Engineer: The target is DmX-like protein 2 from Elateroidea, possibly a single domain of it.

Target sequence: MCNTGHSSESKNVCIWDSILPHGKALVASFTCHEQGASSLVYAPQHQVLVSTGKKGDVCVIDIRTRGIRHRFQAHESAVKCVAIEPHEEYFATGSADGDIKIWGVSVPTVLLSLPAEHARSSFFKNIGQGVTQLHIDSCGRLFSCGADGSMKVRQLPNRETLLNH

Starting binder: DSELRKRINIAALASPIANSLLGEKEAIVDFKYDGDSYRLQIRLIAEDKDFATFELVVRDAETDEEVLRFTYITPLPPN

Here is the predicted structure of the unmutated complex.
Amino acid sequence: MCNTGHSSESKNVCIWDSILPHGKALVASFTCHEQGASSLVYAPQHQVLVSTGKKGDVCVIDIRTRGIRHRFQAHESAVKCVAIEPHEEYFATGSADGDIKIWGVSVPTVLLSLPAEHARSSFFKNIGQGVTQLHIDSCGRLFSCGADGSMKVRQLPNRETLLNH
Amino acid sequence: DSELRKRINIAALASPIANSLLGEKEAIVDFKYDGDSYRLQIRLIAEDKDFATFELVVRDAETDEEVLRFTYITPLPPN
């Protein structure tokens, strides 16, 4: 069984095999985010990791090939959170600016852009800014929370429409 | 975390109720979750040609304490 996580060293996405002996557990590592990683989600059915960065970047990693599948700029501000839907075909990213975007797992293409879905903390310097939590259920409903405590549930277009347009 | 899961589950249960009440600007509906009774207050707050936006407030049916408040955005049926 492999575990995944972020590291503060020069390699900021790591995969560990929890069965291997101490000191040999590290299976693979990647340098994805120059100015820091922020969030991570694992897609076990397709063996993919989606890692997000503090500069708005996203890195999609193929665990089986141990290679970076895609690397792109998703937002102009930090990606605060990431969620993948249960069929692992698309995922959502939420930014410190309050924007949410939906991306294809297989193709680094924005499928839907939801600007200003949640308020960003205007000029206040506080820890919670923008979109703080995301979840996507099996019915394509997007659950999101903002730093101001607000919550939204949005019915996304069906998978065929989302993925084919 | 169990509190986040509860909020998601309640919101998922409550949201489709708004779909069945189109044509009313406000509605109050009772429902049950995990053995507890809740009262859902639904209010249409915005509508355009593509989407309806509702405010949903969920209260404990016995104590009347607010449990959850959220916005539900759903596509309108085609014309």

How does this 79-residue minibinder sit?

Analyst: All structures and binding outcomes here come from computation, not measurement. The binder's fourth strand pairs with a target strand, T71 and I73 making backbone hydrogen bonds to M151, V153 and Q155, with F70, Y72 and P75 packing alongside. On its first helix, L4 meets Q133, I8 meets H135, and I8, A11 and A12 cover F143. A12's backbone also hydrogen-bonds to R141. Throughout, residues numbered above 100 are the target's, and the rest are the binder's.

Engineer: Taking that as the baseline, what does R5T/A11W/R69W do?

Analyst: It is predicted to bind much more weakly, with no reliable pose. R5 and R69 contribute little contact, but A11 lies against F143, where tryptophan may be too bulky.

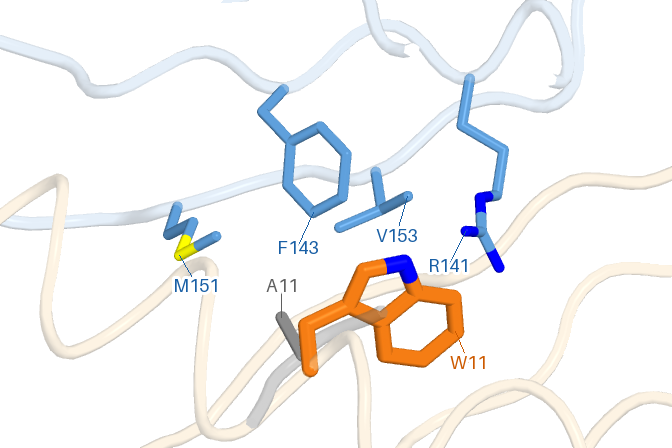
A11W near target R141, F143, M151 and V153, with the old side chain gray, the new one orange and target residues blue. Throughout, dashed lines are the polar contacts of just the one model drawn; the text counts only contacts that most of the models share.

Engineer: What about I8Y/T74N?

Analyst: The pair is predicted to destabilize the complex greatly. Y8 keeps isoleucine's partners, H135 and F143, and position 74 still only grazes Q155. L4 loses Q133, perhaps because the larger ring displaces the helix.

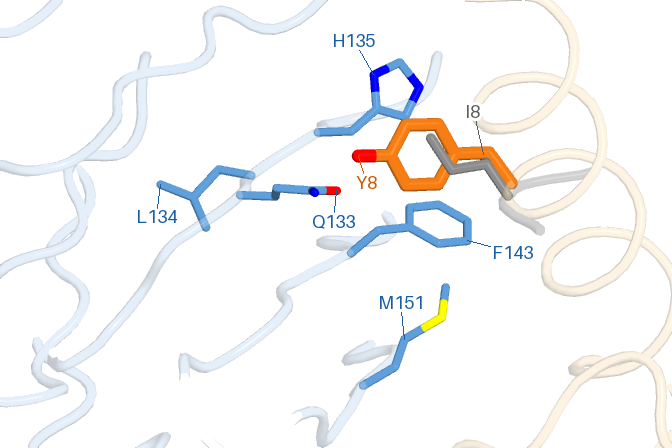
I8Y with target Q133, L134, H135, F143 and M151.

Engineer: And L4F/T71E/I73T?

Analyst: This mutant is predicted to bind more tightly and becomes the baseline. Where leucine reaches only Q133, F4 also covers L134, H135 and C145, suggesting that a flat ring fills this patch better. E71 adds packing against K152, whose charge it complements, while T73 gives up that contact. Both retain their backbone bonds, and R7 gains M151. No one substitution can take the credit.

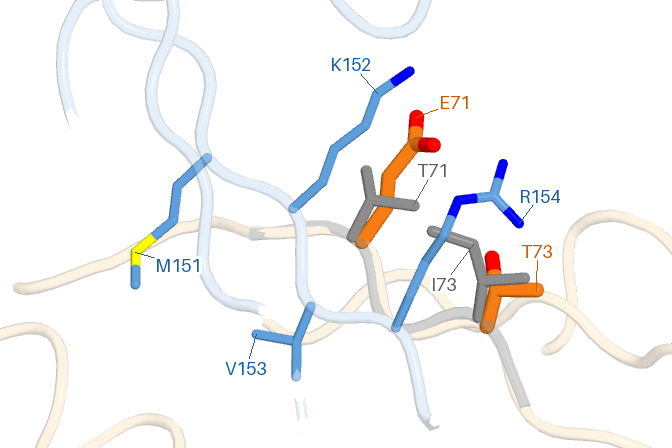
I73T and T71E beside target M151, K152, V153 and R154.

Engineer: How does F4W/A12Y/F70L fare?

Analyst: It is predicted to be very harmful. W4 hydrogen-bonds to Q133 and spreads across more of the surface, though it leaves H135. L70 still meets M151 and V153. Y12, however, loses alanine's backbone bond to R141 and its close fit on F143, so extra contact at one position may not repay crowding at another.

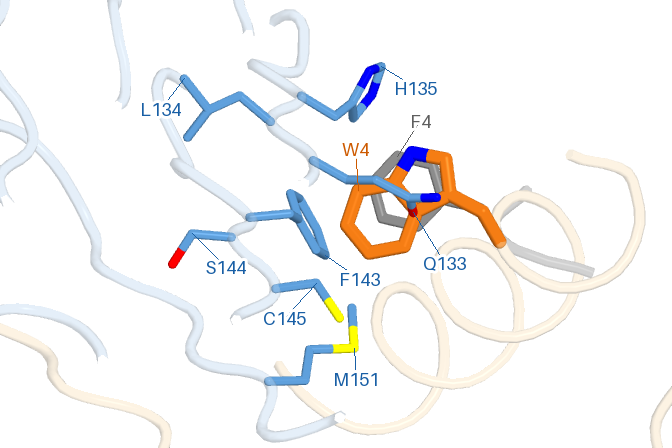
F4W among target Q133, L134, H135, F143, S144, C145 and M151.

Engineer: What happens with F4H/R7N/E71L?

Analyst: Much weaker binding is predicted, and no dependable pose emerges. The substitutions put a smaller, more polar ring at 4, shorten the side chain resting on M151 and remove the acid beside K152. Any of these could matter.

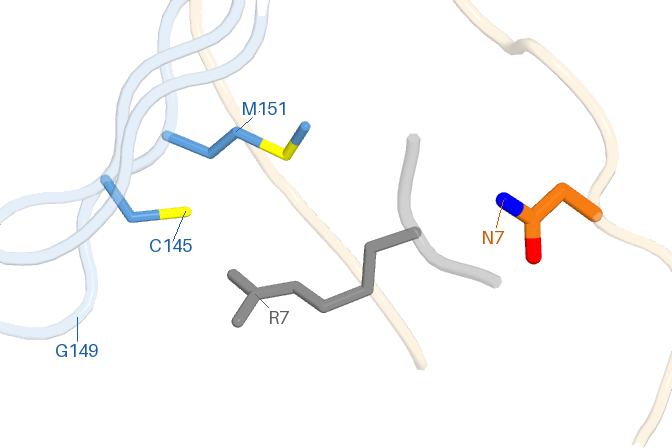
R7N near target C145, G149 and M151, with the mutant laid onto the baseline's pose.

Engineer: Suppose we take F4V/T74V.

Analyst: That is predicted to destabilize the complex severely. V4 only brushes Q133, apparently too short for the patch phenylalanine covers. V74 loses a faint contact with Q155, and R7 comes off M151.

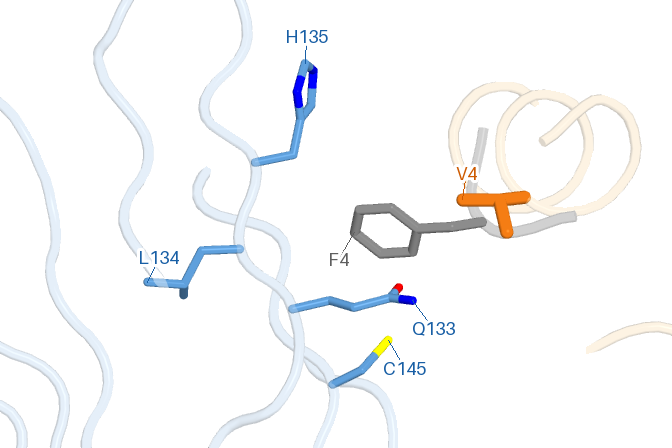
F4V with target Q133, L134, H135 and C145.

Engineer: What of A12L/S15E?

Analyst: The mutant is predicted to bind far more weakly and has no trustworthy placement. In the baseline, A12 sits close to R141 and F143, and S15 skims V153. Larger side chains may keep this stretch of helix from settling.

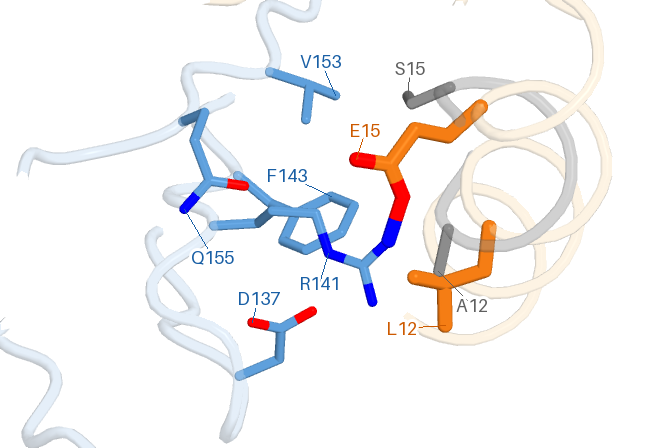
A12L and S15E near target D137, R141, F143, V153 and Q155.

Engineer: Next is R5Y/I8V/A11K.

Analyst: Together they are predicted to be highly harmful, leaving the pose uncertain. R5 hardly reaches H135, and valine trims just one carbon from the side chain on H135 and F143. My suspicion falls on K11, which brings length and charge to a nonpolar contact with F143.

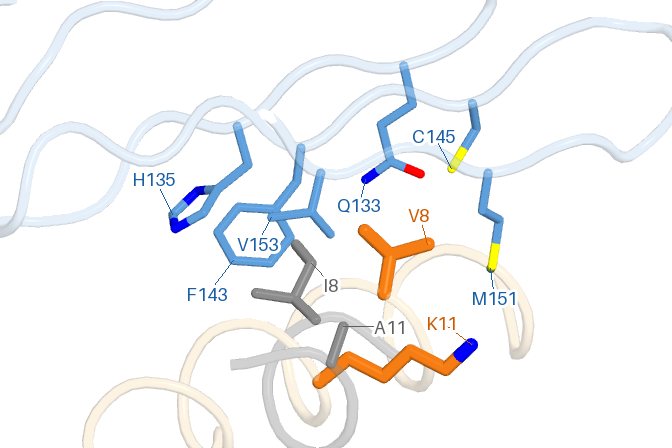
I8V and A11K near target Q133, H135, F143, C145, M151 and V153.

Engineer: How about F4Q/E71Q/T73W?

Analyst: Binding is predicted to be much weaker. Q4 hydrogen-bonds to Q133 but abandons L134, H135 and C145. Q71 loses K152, and W73 finds no new partner for its bulk. The backbone bonds all survive, so strand pairing alone seems insufficient.

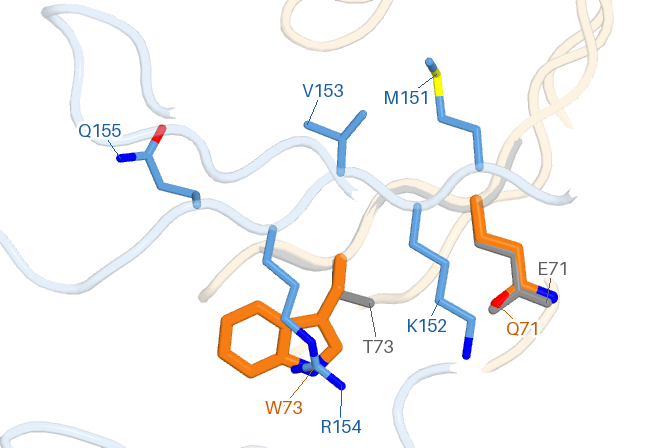
T73W and E71Q along target M151, K152, V153, R154 and Q155.

Engineer: And I8V/P16D?

Analyst: These are predicted to stabilize the complex, and both enter the baseline. Proline barely reaches R141, whereas D16 forms a salt bridge with it, and removing proline may also suit the helix. V8 keeps H135 and F143, while A11 gains M151 as R7 loses it. Valine can evidently fit at 8, which points to R5Y or A11K in its earlier loss.

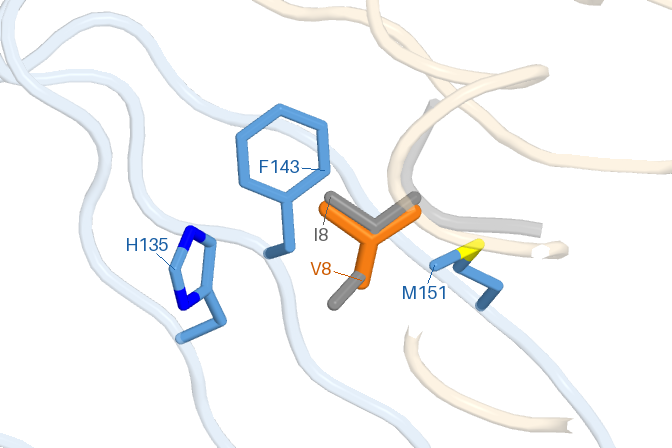
I8V against target H135, F143 and M151.

Engineer: What does V8N/A11L/A12E do?

Analyst: It is predicted to be strongly harmful. Polar N8 loses F143 and most contact with H135, and L11 loses M151. E12 hydrogen-bonds to H135 but lies near D137, where like charges should repel. R7 and S15 pick up contacts, yet F4 slips off H135 and C145.

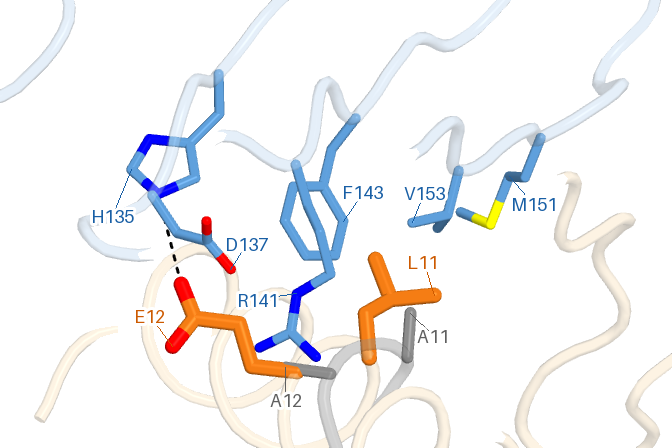
A12E and A11L with target H135, D137, R141, F143, M151 and V153.

Engineer: Consider A11W/S15G.

Analyst: This pair is predicted to bind far more weakly, without a credible pose. Tryptophan again replaces the small methyl group against F143 and M151, which supports the idea that space is tight. Glycine could also loosen the helix near R141 and V153.

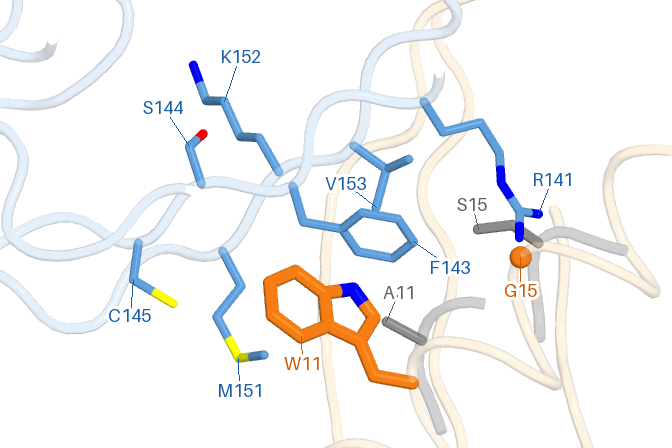
A11W and S15G near target R141, F143, S144, C145, M151, K152 and V153.

Engineer: Where does F4M/R7E/P75A leave us?

Analyst: It is predicted to destabilize the complex markedly, and the binder sits differently. M4 leaves phenylalanine's patch and only skims V153, R154 and Q155. E7 meets S150 and K152, and position 75 trades Q155 for F124. These contacts reflect the new pose and cannot tell us which substitution causes it.

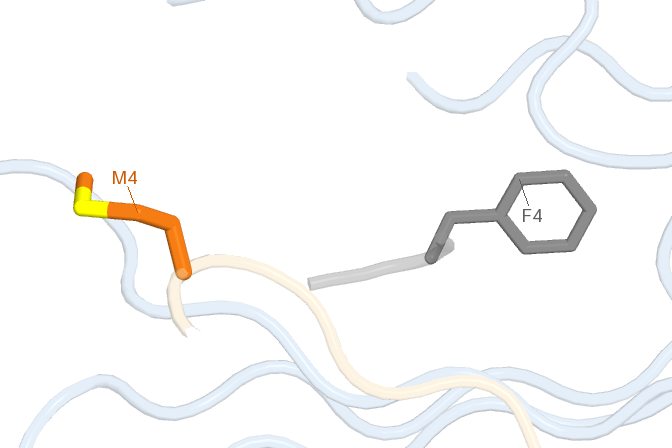
F4M, with the old binder laid onto the new pose and no target residue close enough to draw.

Engineer: What about A18V/F51M/V58A?

Analyst: The combination is predicted to be helpful, so it becomes the baseline. Position 18 on the helix and position 58 on the third strand make no lasting target contact before or after. M51, also on that strand, gains only a slight touch on Q155. The contacts don't explain the gain, though altered packing within the binder might.

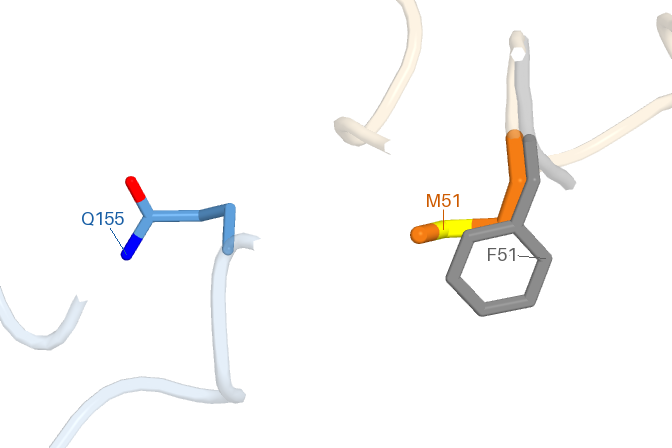
F51M near target Q155.

Engineer: And F4H/D16M/Y72F?

Analyst: Far weaker binding is predicted, with no clear placement. Histidine again replaces the hydrophobic ring at 4, methionine cannot form the salt bridge to R141, and the ring on V153 loses its hydroxyl. Their effects cannot be separated.

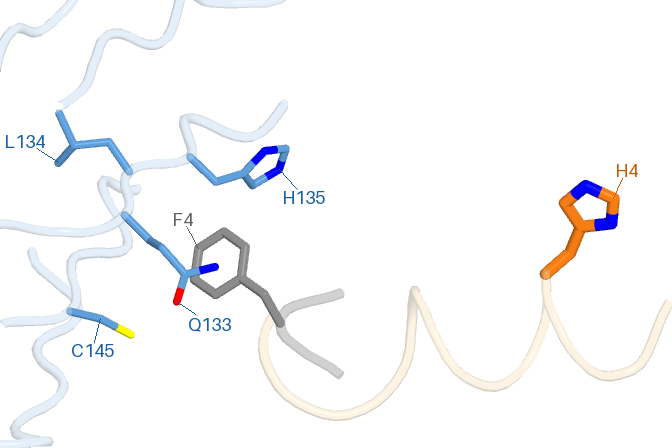
F4H near target Q133, L134, H135 and C145, with the mutant laid onto the baseline's pose.

Engineer: How does V8A/A12L/D16E come out?

Analyst: It is predicted to be very harmful, although E16 preserves the salt bridge and F4 gains F143. A8 no longer reaches H135. L12 packs against D137, giving up F143 and the backbone bond to R141. Shrinking 8 while enlarging 12 probably spoils the helix's fit.

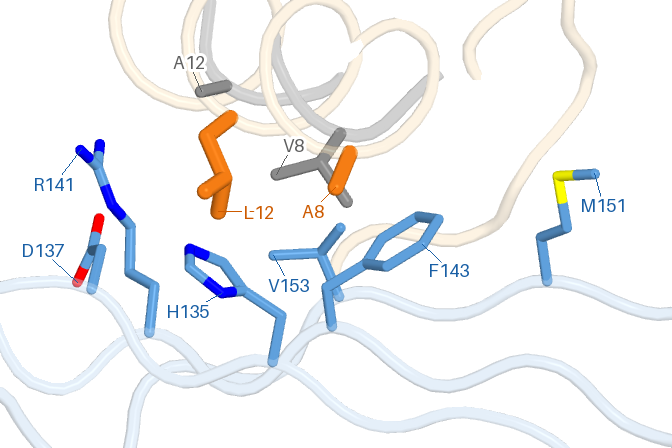
A12L and V8A with target H135, D137, R141, F143, M151 and V153.

Engineer: What happens with D1K/F4L/F70Y?

Analyst: The mutant is predicted to bind much more weakly. Lysine loses the hydrogen bond that D1, at the chain's tip, makes with Q133. L4 touches only Q133, as in the starting design, and V8 loses H135. Y70 keeps M151 and V153, so the visible losses cluster at the helix's beginning.

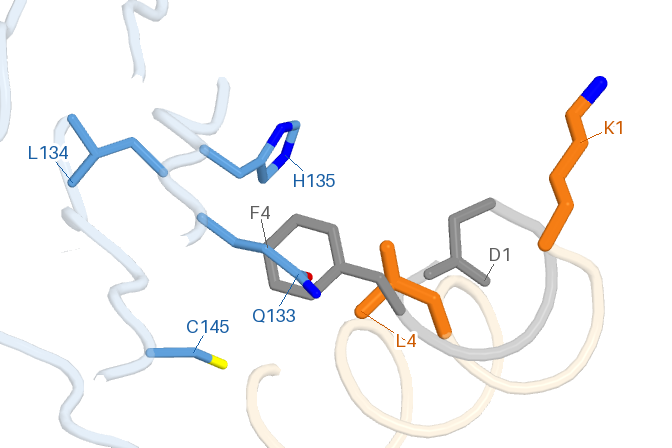
F4L and D1K near target Q133, L134, H135 and C145.

Engineer: And V8F/L68V/E71F?

Analyst: These are predicted to destabilize the complex greatly. F8 adds Q133, C145 and M151, but F4 loses L134 and H135, as though the rings compete for space. V68, on the fourth strand, still meets M151. F71 retains its backbone bonds but loses K152.

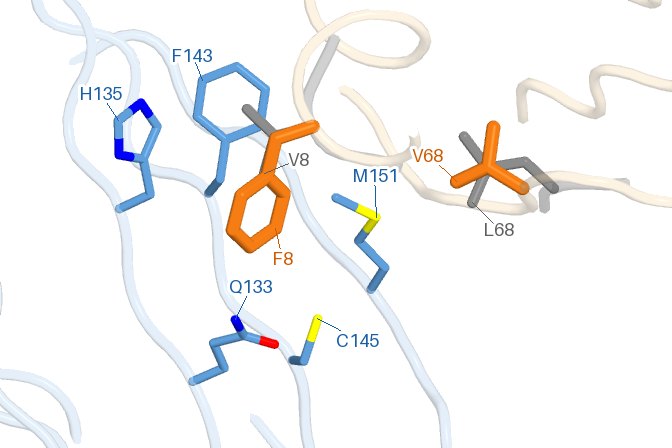
V8F and L68V with target Q133, H135, F143, C145 and M151.

Engineer: Which design is best overall?

Analyst: The one carrying L4F/I8V/P16D/A18V/F51M/V58A/T71E/I73T. It is predicted to bind far more tightly than the start, with a confidently modelled interface.

Final binder: DSEFRKRVNIAALASDIVNSLLGEKEAIVDFKYDGDSYRLQIRLIAEDKDMATFELVARDAETDEEVLRFEYTTPLPPN

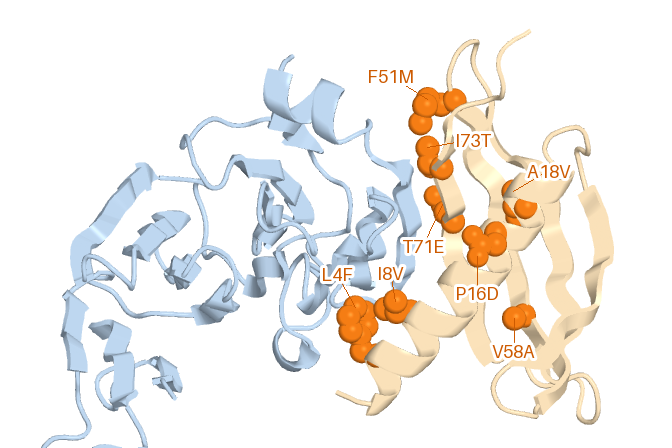
The whole final complex, with the target pale blue, the binder pale orange and side chains that differ from the start as orange spheres.

Engineer: So what does this target want from a binder?

Analyst: The predictions favor a strand paired to M151, V153 and Q155 through binder positions 71 and 73, with glutamate at 71 beside K152 and nonpolar packing from L68, F70, Y72 and P75. On the helix, they favor phenylalanine at 4 over Q133, L134, H135 and C145, a modest branched hydrophobe at 8, and alanines at 11 and 12 against F143. Aspartates at 1 and 16 meet Q133 and R141.

They disfavor replacing F4, putting aromatic, polar or very small residues at 8, enlarging 11 or 12, and placing an acid near D137. Since substitutions always come in groups here, these preferences are inferences, firmest where several mutants agree.